Biochemist: The target is a PTS EIIA type-2 domain-containing protein from a Poribacteria bacterium.

Target sequence: MNLSEALMAGGIKELSSSEKYGAINELIELADQKGLLNDKAKFKEAVVNRERQQSTGLENGVAVPHALSEGVREVFACLGISKDGVEFQTLDGKPAKLIFLIGAPPAMNTDYLSVLSKVARMFIRPEMRRKVLEAPSPEDVMRIIKEEELRMSGGVLFR

Starting binder: MSEEEKEELRFLRQFIEIVTSNASNEFLEILYEIFKSSDGSDKELKEEALDIIRDAMRRRRRQ

Here is the predicted structure of the unmutated complex.
């Protein structure tokens, strides 16, 4: 499953919260509004419990809150964007600006991990992080991501 | 190694460690195959990802 497919299911939004669990809740609410959750409370518990074990805030403004839960209907990703940043107890102590909430039912391990790995492979690039942060709208963010996916697939050539 | 390449490797290690922090060996094997079979990846970053996952599997076997 491509990242853009998972994001078409979950969606992209600008975050209002400056606090970790508020931002996670905004993205859970987005997933619920999209009809992706059989049991919102069960999924929220899974995400919060995972986050409490170890922060999913990376360096360079990226966070990946994630969970497998029976409360999830299908694999999805929600991207929350915060230009001012969300306090996320990241590894470099800086605010998270790109927050990917990723959820899946337990039976969909391969698709779930595929989406997680594609977030890493795409956003390891500083240019991608910058382009997405500077994008004027969620629609432009989706376009940027789809273009990078095409480049990565069409760029299979060794040059 | 450039500073950009050092940053990319650190990001990759952090990501894999976060995703696999409570993972079973089966979960690690699935993640390994995903990175191994991926297209369009930088070959050096791909090999580093595989090494990081392989090291995680080794640590789990010692427990």
């Amino acid at each position: 499953m491509n990242l853009s497919e998972a994001l078409m299911a979950g969606g992209i939004k600008e975050l209002s919260s400056s606090e970790k669990y508020g931002a996670i809740n905004e993205l859970i609410e987005l997933a619920d509004q999209k009809g992706l959750l059989n049991d919102k409370a069960k999924f929220k518990e899974a995400v919060v419990n995972r986050e409490r074990q170890q922060s999913t805030g990376l360096e360079n403004g990226v966070a990946v809150p994630h969970a497998l839960s029976e409360g999830v209907r299908e694999v999805f990703a929600c991207l929350g964007i915060s230009k001012d940043g969300v306090e996320f107890q990241t590894l470099d102590g800086k605010p998270a600006k790109l927050i990917f909430l990723i959820g899946a039912p337990p039976a969909m391990n391969t698709d779930y991990l595929s989406v997680l790995s594609k977030v890493a492979r795409m956003f390891i690039r500083p240019e991608m992080r910058r382009k997405v942060l500077e994008a004027p709208s969620p629609e432009d963010v989706m376009r940027i991501i789809k273009e990078e996916e095409l480049r990565m697939s069409g760029g299979v050539l060794f040059r | 190694m450039s500073e950009e390449e050092k940053e990319e490797l650190r990001f990759l290690r952090q990501f894999i460690e976060i995703v696999t922090s409570n993972a079973s060996n089966e979960f690690l094997e699935i993640l390994y195959e995903i990175f191994k079979s991926s297209d369009g990846s930088d070959k050096e970053l791909k090999e580093e990802a595989l090494d990081i996952i392989r090291d995680a599997m080794r640590r789990r076997r010692r427990q």

Structural biologist: All the structures and outcomes here are computed, and none has been checked by experiment.

Biochemist: What does Phe11Trp/Gly40Asp/Ser41Pro do to the binder?

Structural biologist: Predicted affinity is higher, and this mutant becomes the reference. In helix 1, Trp11 keeps phenylalanine's contacts with target Leu58, Val62, Ala120, Phe123 and Ile124, and its ring NH allows a hydrogen bond to the Glu59 backbone. In the loop after helix 2, Pro41 gives up serine's hydrogen bond to target Arg121, but Asp40 forms a salt bridge there. Binder Glu7 loses its bridge to Arg129. No single edit can take the credit.

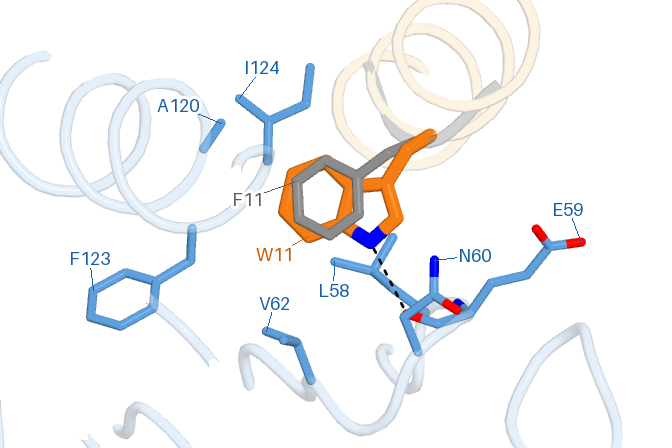
Phe11Trp near target Leu58, Glu59 and Phe123, with the old side chain gray, the new one orange and target residues blue. Throughout, dashed lines are the polar contacts of just the one model drawn; the text goes by what most predictions agree on, which may be fewer bonds.

Biochemist: How does Glu17Tyr/Ile30Val fare?

Structural biologist: It is predicted to be severely damaging, with no reliable bound arrangement. Glu17, in helix 1, has no lasting target contact, while Ile30, in helix 2, rests against target Thr110 and Leu113. Either edit could be responsible.

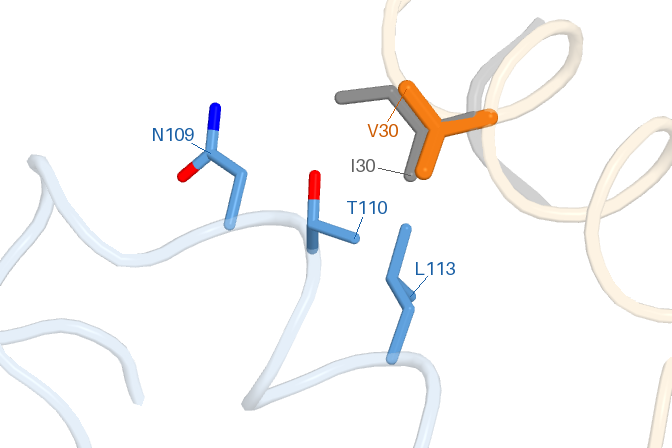
Ile30Val beside target Asn109, Thr110 and Leu113.

Biochemist: And Ile30Val/Ile34Phe, both in helix 2?

Structural biologist: That is a poorer predicted binder. The shorter Val30 keeps target Leu113 but loses Thr110. Phe34 trades Leu113 for Ser117, which binder Phe35 stops touching. The isoleucines may simply fit this target helix better. Since Val30 permits a bound model here, the previous collapse probably involves Tyr17.

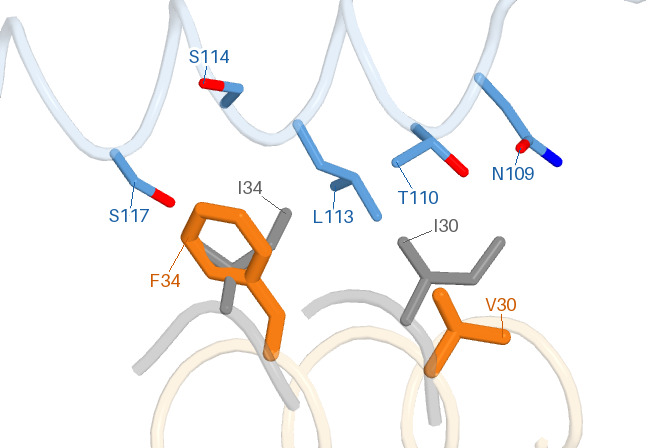
Ile30Val and Ile34Phe along target Thr110, Leu113, Ser114 and Ser117.

Biochemist: What about Leu31Phe/Ile34Gly?

Structural biologist: The pair is predicted to be tolerated, without displacing the reference. Both positions leave target Leu113: Phe31 lies against Ser117, Ala120 and Arg121, and the Gly34 backbone hydrogen-bonds to Arg121. Binder Phe27 loses several contacts while others form elsewhere, so gains may offset losses.

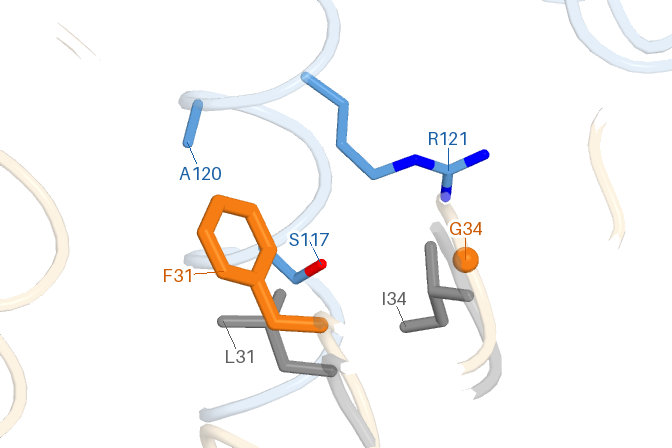
Leu31Phe and Ile34Gly near target Ser117, Ala120 and Arg121, with the old binder laid onto the new pose.

Biochemist: Where does Gln14Ile/Phe27Tyr leave us?

Structural biologist: With lower predicted affinity. Ile14, in helix 1, still touches target Glu59 and Leu91 but cannot make glutamine's hydrogen bond to Glu59. Tyr27, in helix 2, keeps target Leu68, Asn109 and Leu113 but loses Tyr112. The binder's Asp40 salt bridge also disappears, so the cost could have several sources.

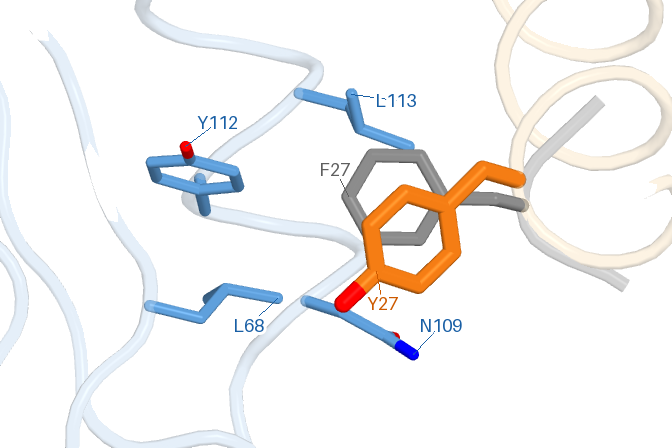
Phe27Tyr among target Leu68, Asn109, Tyr112 and Leu113.

Biochemist: What happens with Glu7Met?

Structural biologist: Predicted affinity is essentially unchanged, and the reference stays. Glu7, early in helix 1, hydrogen-bonds to target Asn60, whereas methionine finds no lasting partner. That bond appears dispensable.

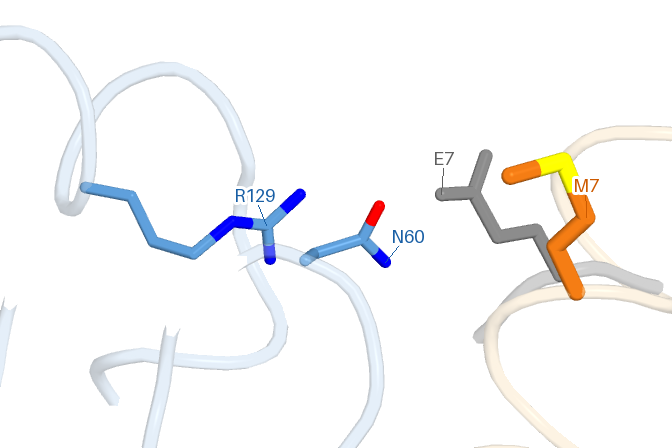
Glu7Met near target Asn60 and Arg129.

Biochemist: And Gln14Val?

Structural biologist: This is a far poorer predicted binder, with no dependable pose. Glutamine reaches target Glu59 and Leu91 and hydrogen-bonds to the former. Valine is shorter, nonpolar and less suited to a helix. Isoleucine also lacks the bond yet allows a bound model, so lost reach may matter too.

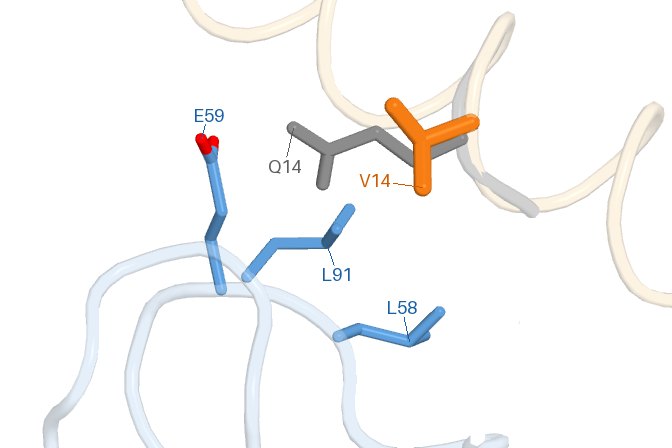
Gln14Val beside target Leu58, Glu59 and Leu91.

Biochemist: What comes of Ser21Leu?

Structural biologist: It is predicted to be advantageous and joins the reference. In the loop after helix 1, serine only grazes target Arg50 and Gln54, while leucine settles against Arg50. Arginine has a hydrocarbon stretch below its charged tip, which plausibly makes a good partner for leucine.

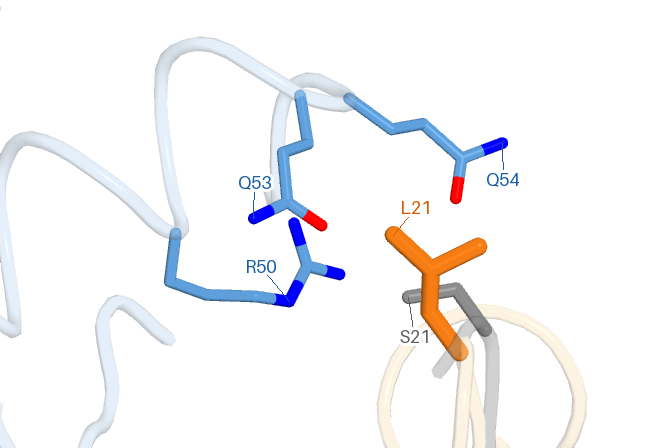
Ser21Leu next to target Arg50, Gln53 and Gln54.

Biochemist: How about Phe27Leu?

Structural biologist: Predicted affinity stays about level, so it is not adopted here. Leucine keeps target Leu68, Asn109 and Leu113 and loses Tyr112, while binder Leu21 picks up Gln53. Neither the aromatic ring nor the Tyr112 contact seems essential.

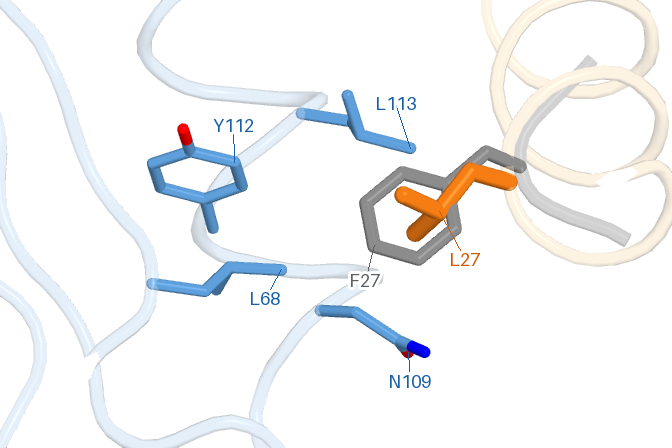
Phe27Leu with target Leu68, Asn109, Tyr112 and Leu113.

Biochemist: What does Phe15Trp/Ile18Trp do in helix 1?

Structural biologist: It is predicted to be damaging. Trp15 exchanges target Leu116 for Val119. Trp18 keeps the backbone hydrogen bond to target Arg50 but leaves Thr56 and Leu58 for Gln54 and Leu91. Binder Asn22 also loses its hydrogen bond to Gln53. The larger rings may be too bulky to sit as the originals do.

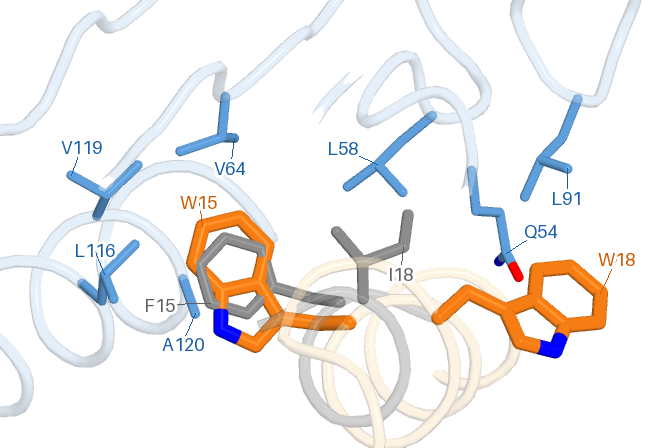
Phe15Trp and Ile18Trp among target Gln54, Leu58, Val64, Leu91 and Val119.

Biochemist: And Trp11Arg/Leu21Tyr/Asp40Trp?

Structural biologist: Predicted affinity is far lower, and no trustworthy complex emerges. Arg11 brings a charge to a largely hydrophobic site, Tyr21 replaces the leucine against target Arg50, and Trp40 cannot form the salt bridge to target Arg121. Their effects cannot be separated.

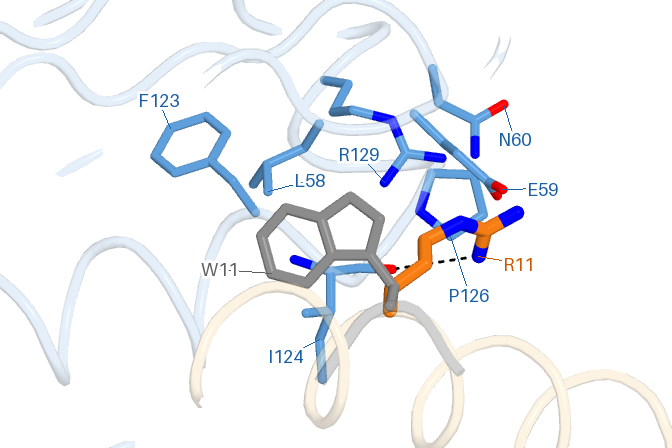
Trp11Arg near target Leu58, Glu59, Phe123 and Ile124.

Biochemist: What about Arg10Lys/Trp11Ser/Ile34Gln?

Structural biologist: It too is a much poorer predicted binder, without a credible pose. Lys10 retains the charge that pairs with target Glu59, but Ser11 removes the large ring, and Gln34 puts a polar group where isoleucine meets target Leu113. I suspect the loss of Trp11, shared with the previous mutant, though neither isolates it.

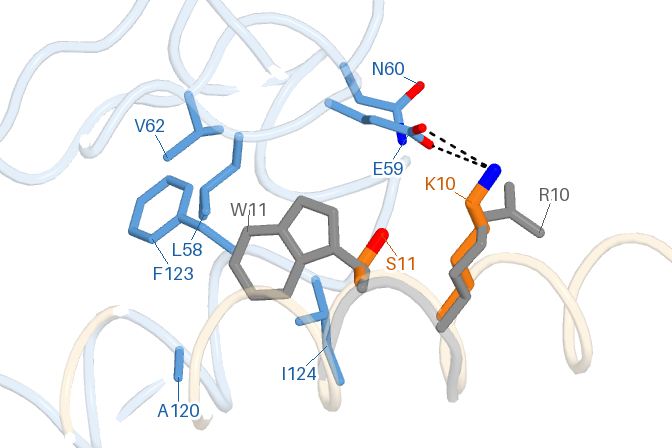
Arg10Lys and Trp11Ser near target Glu59, Val62, Phe123 and Ile124.

Biochemist: How does Phe27Leu/Ala56Leu compare?

Structural biologist: It is a better predicted binder, and both edits enter the reference. Leu27 keeps target Asn109 and Leu113 while losing Leu68 and Tyr112. Position 56, in helix 3, has no lasting target contact before or after, so the contacts don't explain the gain. Phe27Leu alone is neutral, which points to Leu56 or the combination, perhaps through the binder's own fold.

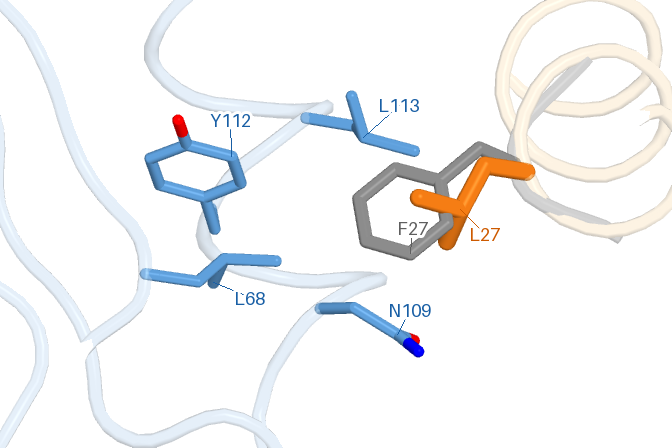
Phe27Leu beside target Leu68, Asn109, Tyr112 and Leu113.

Biochemist: What follows from Phe15Trp/Asp40Val?

Structural biologist: Predicted affinity drops. Trp15 gains target Ser117 but loses Val64 and Val119. Val40 gives up aspartate's salt bridge to target Arg121 and its backbone hydrogen bond with Met152, and binder Phe35 loses Ser117 and Arg121. Both Trp15 mutants fare worse, though each carries another plausible cause.

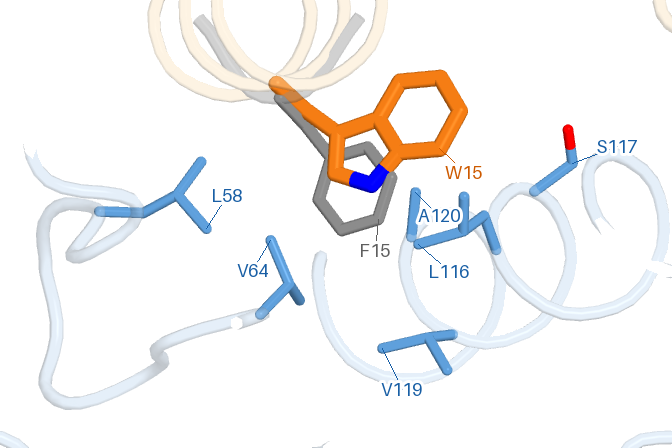
Phe15Trp among target Leu58, Val64, Leu116, Ser117 and Ala120.

Biochemist: And Val19Thr, in helix 1?

Structural biologist: It is predicted to be tolerated, but is not kept. Threonine, shaped much like valine, stays against target Leu116 and loses His66, while binder Leu21 gains Gln53. A hydroxyl seems acceptable here.

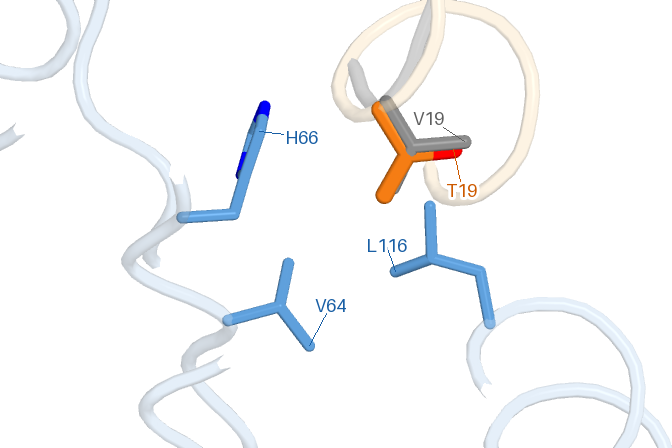
Val19Thr near target Val64, His66 and Leu116.

Biochemist: What does Ile18Val/Leu21Phe/Ile30Leu give?

Structural biologist: Much the same predicted affinity, so the reference holds. Val18 preserves the contacts with target Thr56 and Leu58 and the backbone bond to Arg50. Phe21 extends from Arg50 to Gln53 and Gln54, and Leu30 adds Asn109 to Thr110 and Leu113. These swaps keep their hydrophobic character, and the extra contacts bring no evident net benefit.

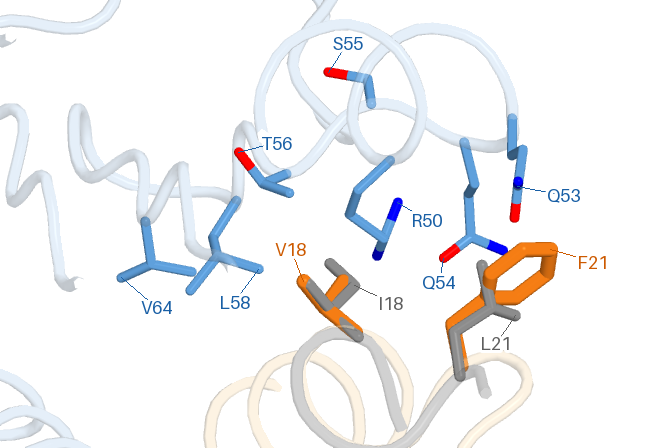
Ile18Val and Leu21Phe near target Arg50, Gln53, Gln54, Thr56 and Leu58.

Biochemist: How about Leu12Asp/Phe15Ala?

Structural biologist: That is predicted to be heavily damaging, leaving no convincing bound model. Ala15 removes a ring that touches target Leu58, Val64, Leu116, Val119 and Ala120. Leu12 only brushes target Ala120 and Ile124, but aspartate would place a charge beside that nonpolar surface.

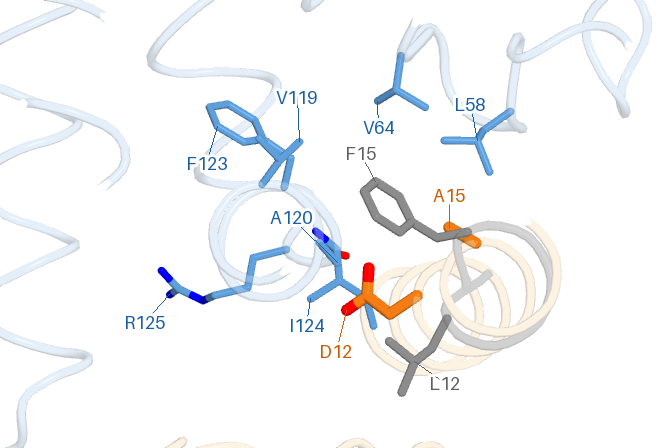
Leu12Asp and Phe15Ala near target Leu58, Val64, Ala120 and Ile124, with the mutant laid onto the earlier design's pose.

Biochemist: And Glu8Arg/Phe15Ala/Asp40Glu?

Structural biologist: This combination is predicted to be tolerated, though the reference remains. Ala15 keeps only target Leu58. Arg8 touches target Ile124 as glutamate does, and binder Leu12 now joins it. Glu40 preserves the Arg121 salt bridge, without the backbone bond to Met152. The Phe15 ring can therefore be spared in this setting, which implicates Asp12, alone or with Ala15, in the previous result.

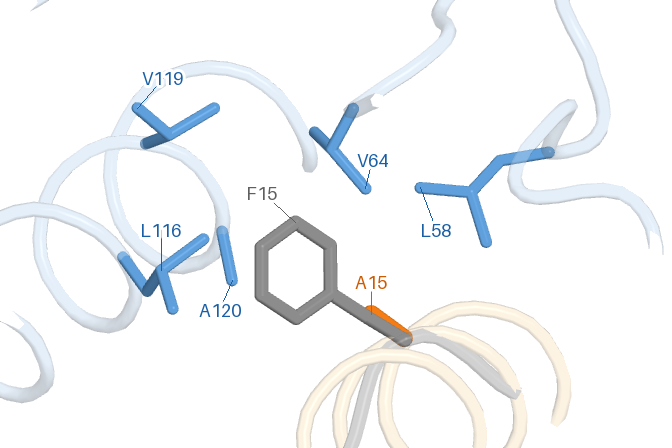
Phe15Ala with target Leu58, Val64, Leu116, Val119 and Ala120.

Biochemist: What about Glu8Gln/Leu9Ala/Pro41Glu?

Structural biologist: Predicted affinity hardly moves, and the edits are not adopted. Gln8 still touches target Ile124, and position 9 has no lasting target contact either way. Glu41 swaps proline's contacts with target Arg151 and Met152 for a salt bridge to Arg151, apparently an even exchange.

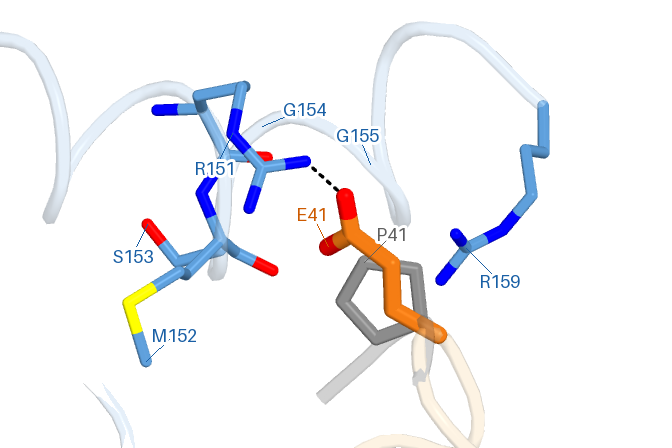
Pro41Glu near target Arg151, Met152 and Ser153.

Biochemist: Which design is best overall?

Structural biologist: The one carrying Phe11Trp/Ser21Leu/Phe27Leu/Gly40Asp/Ser41Pro/Ala56Leu. It is a far better predicted binder than the start, with a confidently modelled interface.

Final binder: MSEEEKEELRWLRQFIEIVTLNASNELLEILYEIFKSSDDPDKELKEEALDIIRDLMRRRRRQ

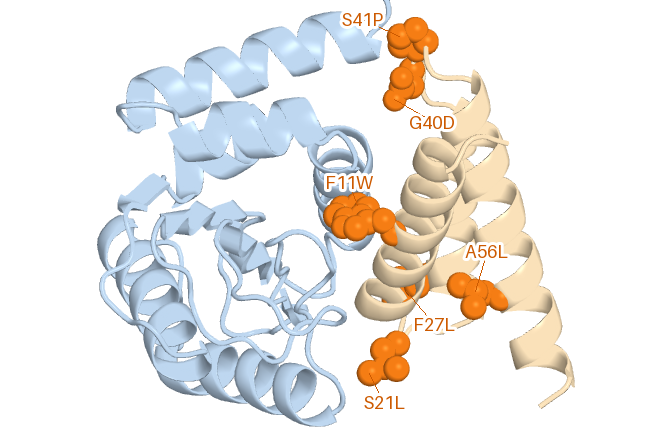
The whole final complex, with the target pale blue, the binder pale orange and side chains that differ from the start as orange spheres.

Biochemist: So what does this target want from a binder?

Structural biologist: The predictions favor a hydrophobic face bordered by polar partners. On helix 1, that means a large aromatic at 11, with tryptophan covering target Leu58, Val62, Phe123 and Ile124 and bonding to the Glu59 backbone. Gln14 reaches target Glu59 and Leu91, and Arg10 pairs with Glu59. Phe15 and a branched aliphatic at 18 cover more of the Leu58 surface, although alanine at 15 passes in one combination.

Further along, they favor a hydrophobic side chain at 21 against target Arg50, medium-sized nonpolar residues at 27, 30, 31 and 34 around target Leu113, and an acidic residue at 40 for target Arg121. Leucine at 56 appears helpful alongside Leu27, despite lying off the interface. Binder positions 7, 8, 9, 19 and 41 accept the changes tried.

The clearest thing to avoid is valine at 14. On evidence from combined edits, the predictions also disfavor small or charged residues at 11, aspartate at 12, tryptophan at 15 or 18, tyrosine at 17, Val30 paired with Phe34, and losing the negative charge at 40.